# An antibody against a Caudoviricetes peptidase

The binder, an antibody Fv, covers a surface of this peptidase built from helices, strands and connecting loops, where hydrophobic side chains lie among many glutamates.

Target sequence: MRKLEIESLEELEAIFREKTVDMTDNIREGIEEAMKNKKKTAILFEIFMDGMDTSFEISLASKEWITALENCLKHYGEWEMSDEAIDTYLLIKELKSKKL

Starting design: VH: QVQLVQSGAEVKKPGASVKVSCKASGYFFINFLFHWVRQAPGQGLEWMGTISIGEDETNYAQKFQGRVSMTRDTSTSTVYMELSSLRYEDTAVYYCARALGVTRRGGGGLGLVALLYWGQGTLVTVSS VL: QSVLTQPASVSGSPGQSITISCTGTSSDVGGYRGVSWYQQHPGKAPKLMIYEGNRRMSGVSSRFSGSKSGNTASLTISGLQAEDEADYYCFSEANNNVGVFGGGTKLTVL

Numbering is sequential along each chain. Antibody residues are marked heavy or light, and unmarked residues belong to the target. Whether a substitution strengthens, weakens or maintains binding is decided by computation, and the structures too are predicted rather than measured. Each mutant is made from, and compared with, the running best, initially the starting design.

## CDR-H1 and CDR-L2

Problem: What does heavy Tyr27→Leu + heavy Ile30→Phe do in CDR-H1?

Solution: Predicted binding is about unchanged. Heavy Leu27 gives up the tyrosine's backbone hydrogen bond with Arg17 and its packing against Glu18, Lys19, Met23 and His75. Heavy Phe30 keeps Leu60 and trades Ala68 for Ile27 and Leu44, hydrophobic contacts that may offset the loss. The starting design stays.

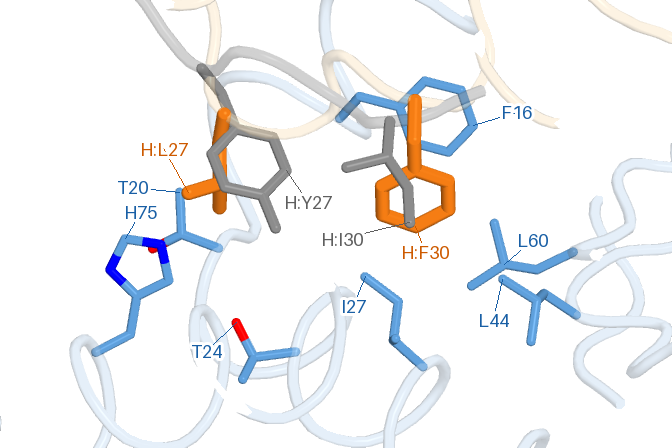
Heavy Tyr27→Leu + heavy Ile30→Phe near Ile27, Leu44, Leu60 and His75, with old side chains gray, new ones orange and target residues blue. Each close-up shows one of several predicted models, with close polar atoms joined by dashes; the discussion ignores those that don't recur across predictions.

Problem: How does light Arg55→Ile + light Met57→Arg fare in CDR-L2?

Solution: It is expected neither to help nor to hurt, and is set aside. Light Ile55 still touches Met52 but cannot make arginine's hydrogen bonds to the Glu7 and Asp50 backbones. Light Arg57 exchanges packing on Leu9 and Glu10 for a salt bridge to Glu10, perhaps an even trade overall.

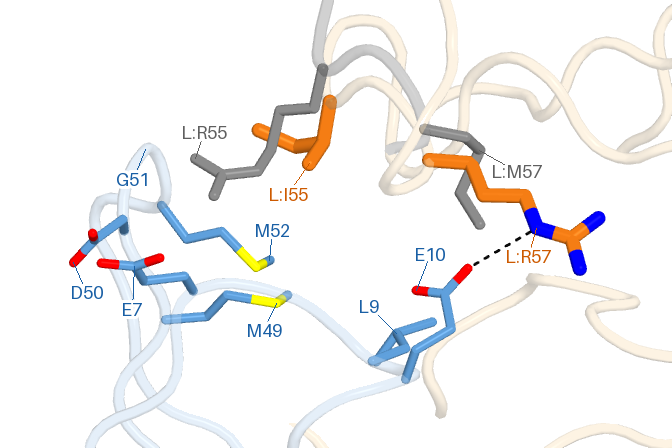
Light Arg55→Ile + light Met57→Arg with Glu7, Leu9, Glu10, Asp50 and Met52.

## CDR-H3 and the neighboring light chain

Problem: What follows from heavy Thr103→Asp + light Tyr51→Asn, in CDR-H3 and the light framework?

Solution: The pair is predicted to destabilize the complex severely, leaving no reliable binding arrangement. In the running best, heavy Thr103 pairs backbone to backbone with Glu57, while light Tyr51 lies against Leu9 and Met49 and hydrogen-bonds to the Leu9 backbone. An acid beside Glu57 or the missing ring could be responsible.

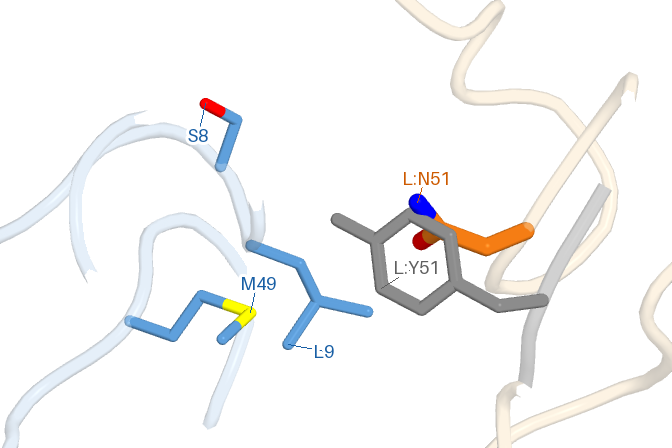
Light Tyr51→Asn beside Ser8, Leu9 and Met49.

Problem: What is the effect of heavy Thr103→Arg + heavy Arg105→Ile + heavy Tyr117→Arg, all in CDR-H3?

Solution: By the model, this mutant is about as likely to bind, and the running best stands. Heavy Arg103 preserves the backbone bond with Glu57. Heavy Ile105 loses salt bridges to Glu46 and Glu57 but retains its packing and backbone bond with Ser55, and reaches Phe56. Heavy Arg117 adds a salt bridge to Glu13, which may compensate.

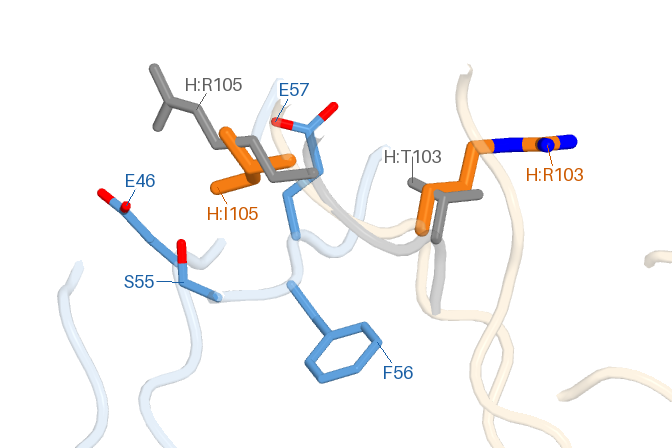
Heavy Arg105→Ile + heavy Thr103→Arg with Glu46, Ser55, Phe56 and Glu57.

Problem: Does heavy Thr103→Lys + light Arg55→Lys alter binding?

Solution: The predicted stability of the complex hardly moves, so neither substitution is kept. Heavy Lys103 maintains the backbone bond with Glu57. Light Lys55 still reaches Met52 and the Asp50 backbone but loses Glu7, a hydrogen bond that appears dispensable.

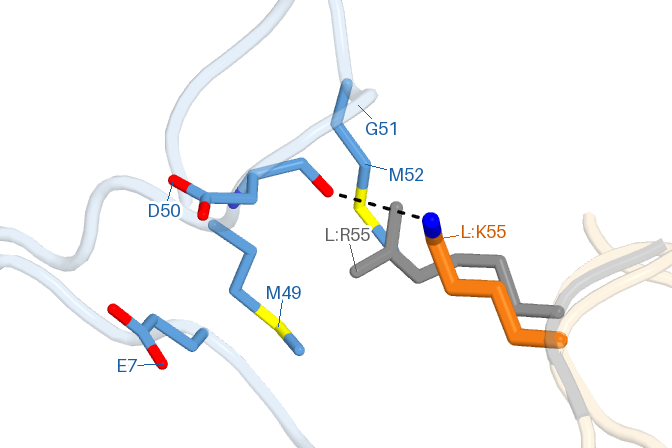
Light Arg55→Lys with Glu7, Asp50 and Met52.

Problem: Where does heavy Gly101→Leu + heavy Leu116→Asn + light Tyr51→Trp leave the design?

Solution: The combination is expected to hurt. Heavy Gly101 only grazes Glu57 and Ile58, and leucine finds no lasting contact. Heavy Asn116 touches Leu9 in place of Glu13. Light Trp51 still covers Leu9 and Met49 but loses the hydrogen bond to the Leu9 backbone. Any of these could contribute.

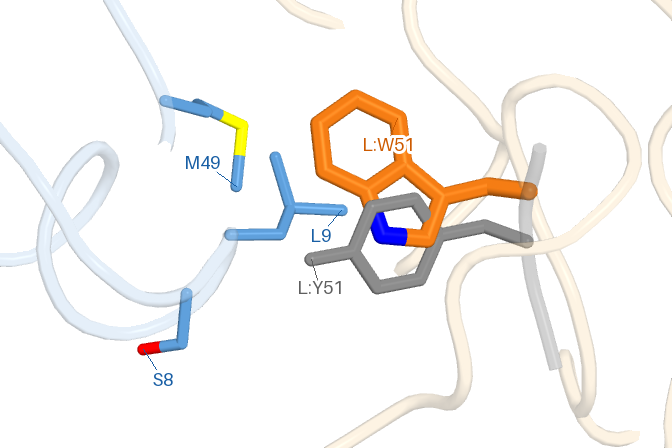
Light Tyr51→Trp beside Ser8, Leu9 and Met49.

Problem: What happens with heavy Arg98→Ile + light Tyr51→Phe?

Solution: The mutant is far less likely to bind, by the model, and has no dependable pose. Isoleucine cannot form the salt bridge from heavy Arg98, at the base of CDR-H3, to Glu13. Phenylalanine lacks the hydroxyl that light Tyr51 can offer the Leu9 backbone. Either polar link, or both, may anchor the antibody.

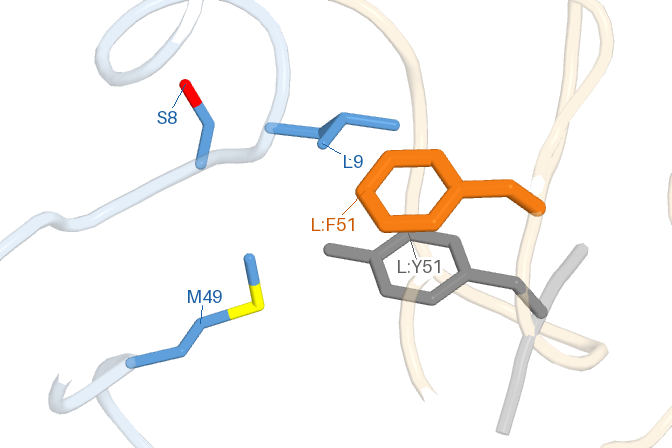
Light Tyr51→Phe beside Ser8, Leu9 and Met49.

Problem: How does CDR-H3 respond to heavy Arg98→Asn + heavy Thr103→Tyr + heavy Arg105→Glu?

Solution: A large destabilization is predicted, with no trustworthy placement on the target. The arginines that paired with Glu13, Glu46 and Glu57 are gone, and heavy Glu105 would face two like charges. Lost attraction and added repulsion are plausible causes, while the effect of heavy Tyr103 beside Glu57 cannot be separated.

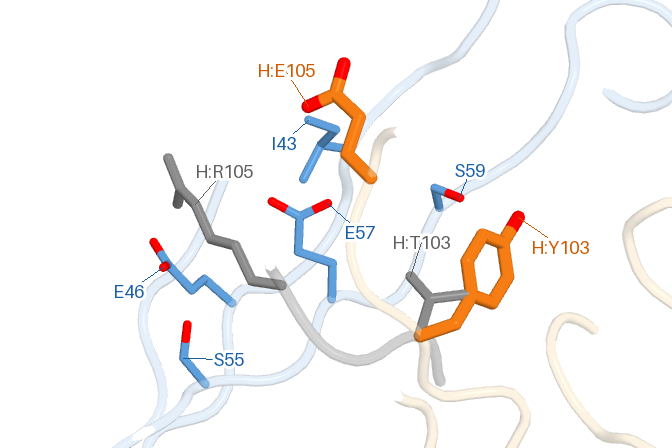
Heavy Arg105→Glu + heavy Thr103→Tyr, laid onto the earlier design's pose, with Glu46, Ser55 and Glu57.

## CDR-H2 and the loops around the first helix

Problem: What comes of heavy Ile53→Leu + heavy Glu55→Asn in CDR-H2?

Solution: The pair is predicted to stabilize the complex, and this mutant becomes the running best. Heavy Glu55 only brushed the stretch from Ser59 to Glu64, whereas the asparagine packs against Glu64 and hydrogen-bonds to it. Replacing an acid with a neutral donor beside a glutamate is a plausible benefit. Heavy Leu53 loses isoleucine's faint contact with Glu64, though it could act indirectly.

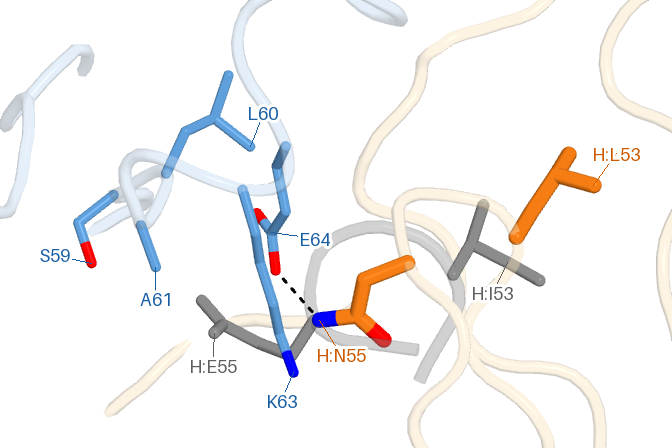
Heavy Glu55→Asn + heavy Ile53→Leu with Ser59, Leu60, Lys63 and Glu64.

Problem: How does light Asn54→Ser + light Arg55→Lys compare with this running best?

Solution: By the model, it is less likely to bind. Light position 54 has no persistent target contact before or after. Light Lys55 loses both Met52 and the Asp50 backbone, which may explain the decline. The same lysine held those contacts in an earlier mutant, so its effect seems to depend on context.

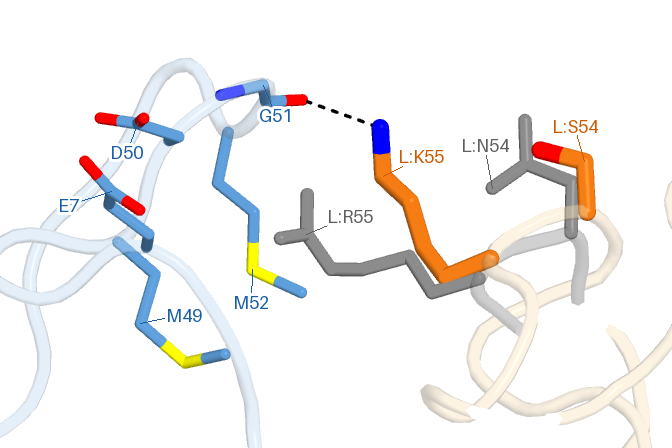
Light Arg55→Lys + light Asn54→Ser with Met49, Asp50 and Met52.

Problem: What does heavy Leu100→Glu + heavy Tyr117→Asn do in CDR-H3?

Solution: These substitutions are expected to hurt. Heavy Leu100 nestles against Leu12, Glu13 and Phe16, but glutamate retains only Leu12 and brings negative charge close to Glu13. Heavy Asn117 loses the tyrosine's contact with Glu13, and heavy Phe29 also sheds hydrophobic contacts. An acid seems poorly suited to this partly nonpolar patch.

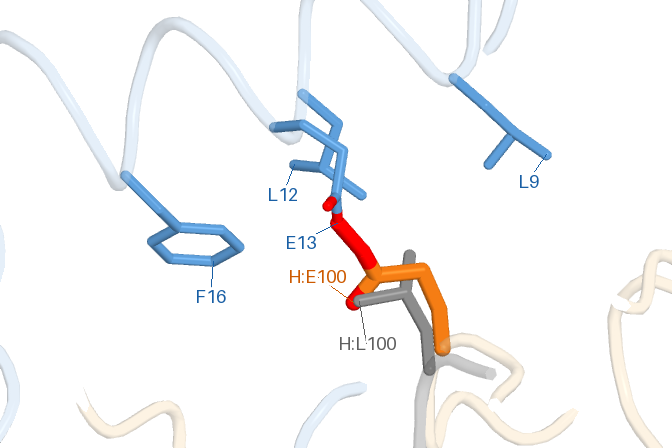
Heavy Leu100→Glu among Leu9, Leu12, Glu13 and Phe16.

Problem: What is the result of heavy Gly54→His + light Glu52→Asp, in CDR-H2 and CDR-L2?

Solution: The complex is predicted to be destabilized. Heavy His54, like the glycine, barely meets the target, and light Asp52 keeps the contact with Met52. These contacts explain little, although heavy Phe28 leaves Asn71 and heavy Phe29 leaves Phe45 and Ile58, suggesting that CDR-H1 is disturbed.

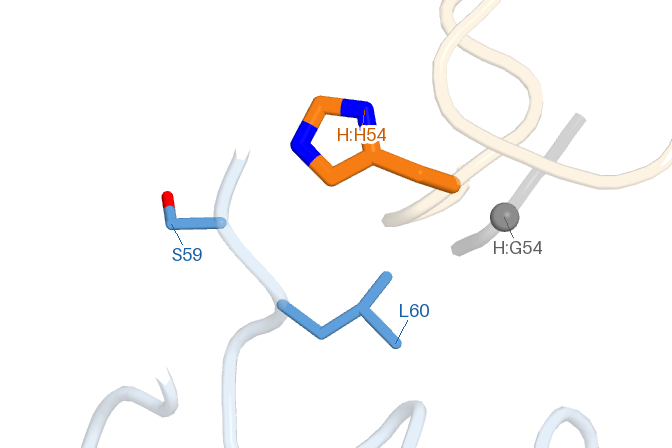
Heavy Gly54→His beside Ser59 and Leu60.

## CDR-H1 and its neighbors

Problem: How does heavy Tyr27→Thr + heavy Asn31→His perform?

Solution: The model makes this mutant less likely to bind. Heavy Tyr27 now rests on Phe16, Arg17 and His75, whereas threonine just skims Arg17. Heavy His31 trades Ile58 for Leu60 and a hydrogen bond to Glu64. Lost packing may outweigh that bond, but leucine was tolerated at heavy position 27, so the ring alone is an incomplete explanation.

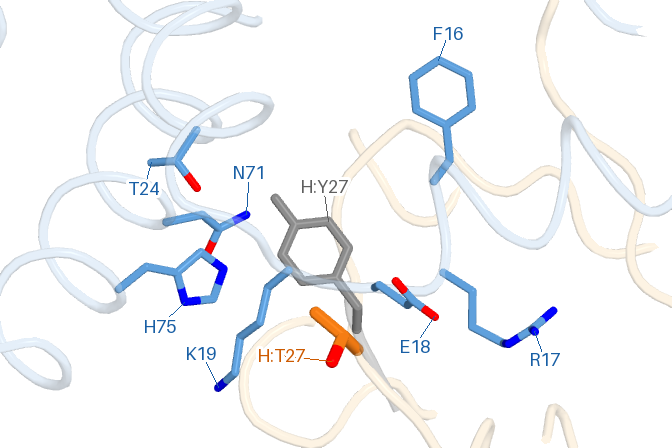
Heavy Tyr27→Thr with Phe16, Arg17 and His75.

Problem: What changes with heavy Asn31→Leu + heavy Thr103→Lys?

Solution: The pair is expected to help, and both enter the running best. Heavy Asn31 touched only Ile58, while leucine also reaches Phe16 and Leu60, a good chemical match for this hydrophobic cluster. Heavy Phe28 gains Phe16, Met23 and Ile27 as heavy Phe29 releases Phe16 and Ile27. Heavy Lys103 keeps the backbone bond with Glu57. The contacts point toward the leucine, though it is never tested alone.

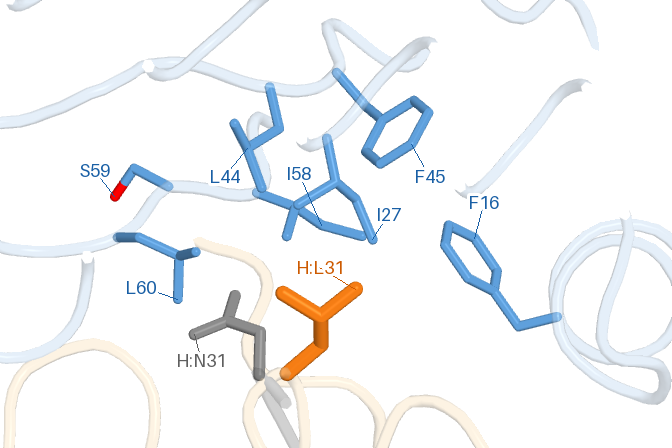
Heavy Asn31→Leu with Phe16, Ile58 and Leu60.

Problem: What effect has heavy Gly54→Glu + heavy Leu116→Phe, in CDR-H2 and CDR-H3?

Solution: It is expected to hurt considerably. Heavy Glu54 retains the backbone bond that glycine now makes with Ala61, and adds packing on Leu60. Heavy Phe116 keeps Leu9 but swaps Glu13 for Glu10. The contacts do not account for so large a drop. Backbone strain or extra charge near Glu64 might contribute.

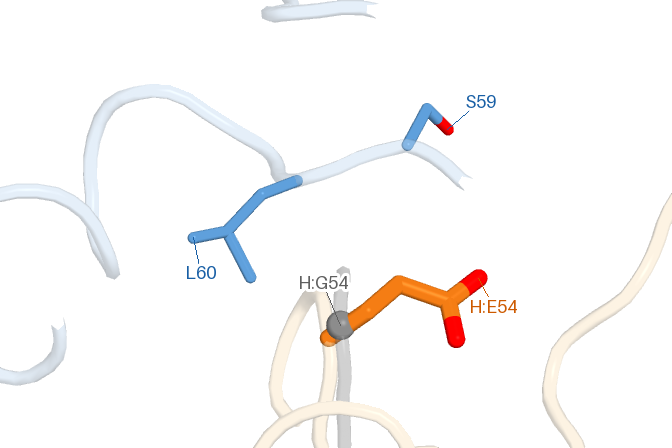
Heavy Gly54→Glu beside Ser59 and Leu60.

Problem: Does heavy Phe28→Met + heavy Val102→Thr shift the prediction?

Solution: Predicted binding stays roughly level, and the running best is retained. Heavy Met28 keeps Ile27 but relinquishes Phe16, Lys19 and Met23. Heavy Thr102, shaped much like valine, still sits on Phe56 and Ile58. New contacts from heavy Arg105 to Ser55 and heavy Leu112 to Met49 may make up the difference.

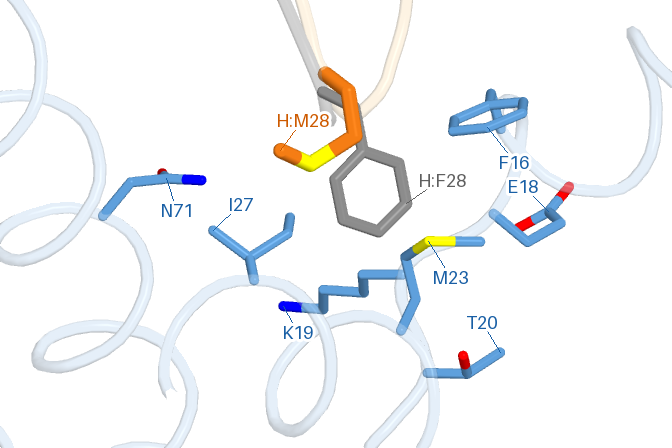
Heavy Phe28→Met with Phe16, Lys19, Met23 and Ile27.

Problem: What about heavy Phe28→Tyr + heavy Ile30→Leu + light Asn54→Ser?

Solution: This mutant is more likely to bind, by the model, and becomes the running best. Heavy Tyr28 keeps all the phenylalanine's packing, adds Glu18 and hydrogen-bonds to the Glu18 and Thr20 backbones, as its hydroxyl would allow. Heavy Leu30 leaves Leu60 for Thr67 and Ala68 while still touching Glu64. Light Ser54 remains out of steady contact. Both heavy substitutions are plausible contributors.

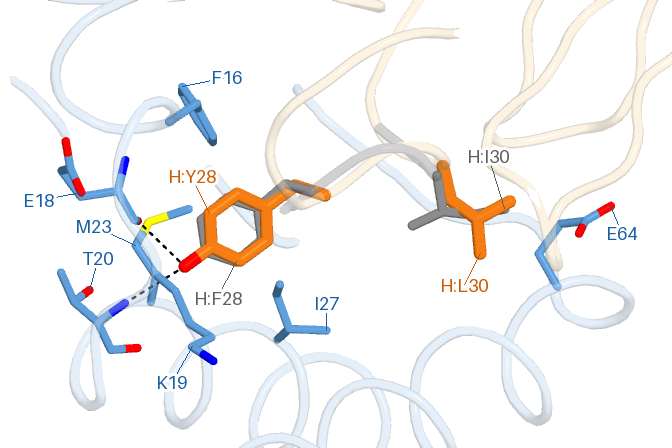
Heavy Phe28→Tyr + heavy Ile30→Leu with Phe16, Glu18, Thr20, Met23, Ile27 and Glu64.

## The whole interface

That last mutant is the overall best, with a confidently modelled interface and far better predicted binding than the start. It carries heavy Phe28→Tyr, Ile30→Leu, Asn31→Leu, Ile53→Leu, Glu55→Asn and Thr103→Lys, together with light Asn54→Ser.

Final design: VH: QVQLVQSGAEVKKPGASVKVSCKASGYYFLLFLFHWVRQAPGQGLEWMGTISLGNDETNYAQKFQGRVSMTRDTSTSTVYMELSSLRYEDTAVYYCARALGVKRRGGGGLGLVALLYWGQGTLVTVSS VL: QSVLTQPASVSGSPGQSITISCTGTSSDVGGYRGVSWYQQHPGKAPKLMIYEGSRRMSGVSSRFSGSKSGNTASLTISGLQAEDEADYYCFSEANNNVGVFGGGTKLTVL

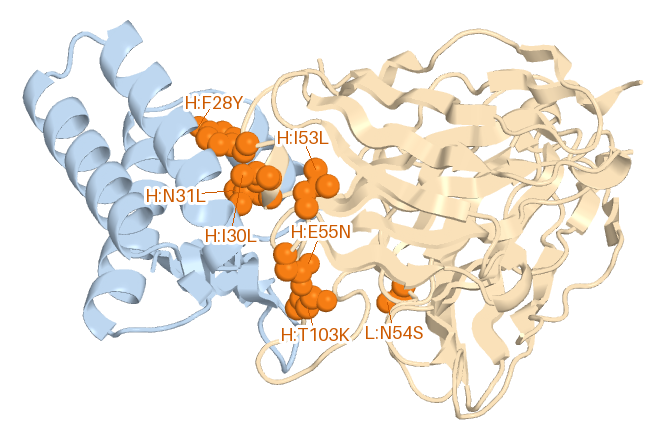
The final complex, with the target pale blue, the binder pale orange and side chains that differ from the start as orange spheres.

Since substitutions always come in groups, preferences at single positions are inferences. The predictions favor hydrophobic cover for Phe16, Ile58 and Leu60, supplied by leucine at heavy 31 and, on the Phe16 side, heavy 100. Tyrosine suits heavy 28 and light 51, where a ring can pack while a hydroxyl reaches the target's backbone.

Around that core, they favor arginine at heavy 98 facing Glu13, a neutral donor at heavy 55 near Glu64, and glycine at heavy 54 beside Ala61. CDR-H3 pairs with the Ser55 to Glu57 strand through backbone bonds, and accepts threonine, lysine or arginine at heavy 103 and arginine or isoleucine at heavy 105.

The predictions disfavor new acids at heavy 54, 100, 103 and 105, and every mutant that replaces heavy Arg98, heavy Gly54, heavy Leu116 or light Tyr51 fares worse. On this glutamate-rich surface, they favor keeping those residues, covering the hydrophobic cluster and adding no negative charge.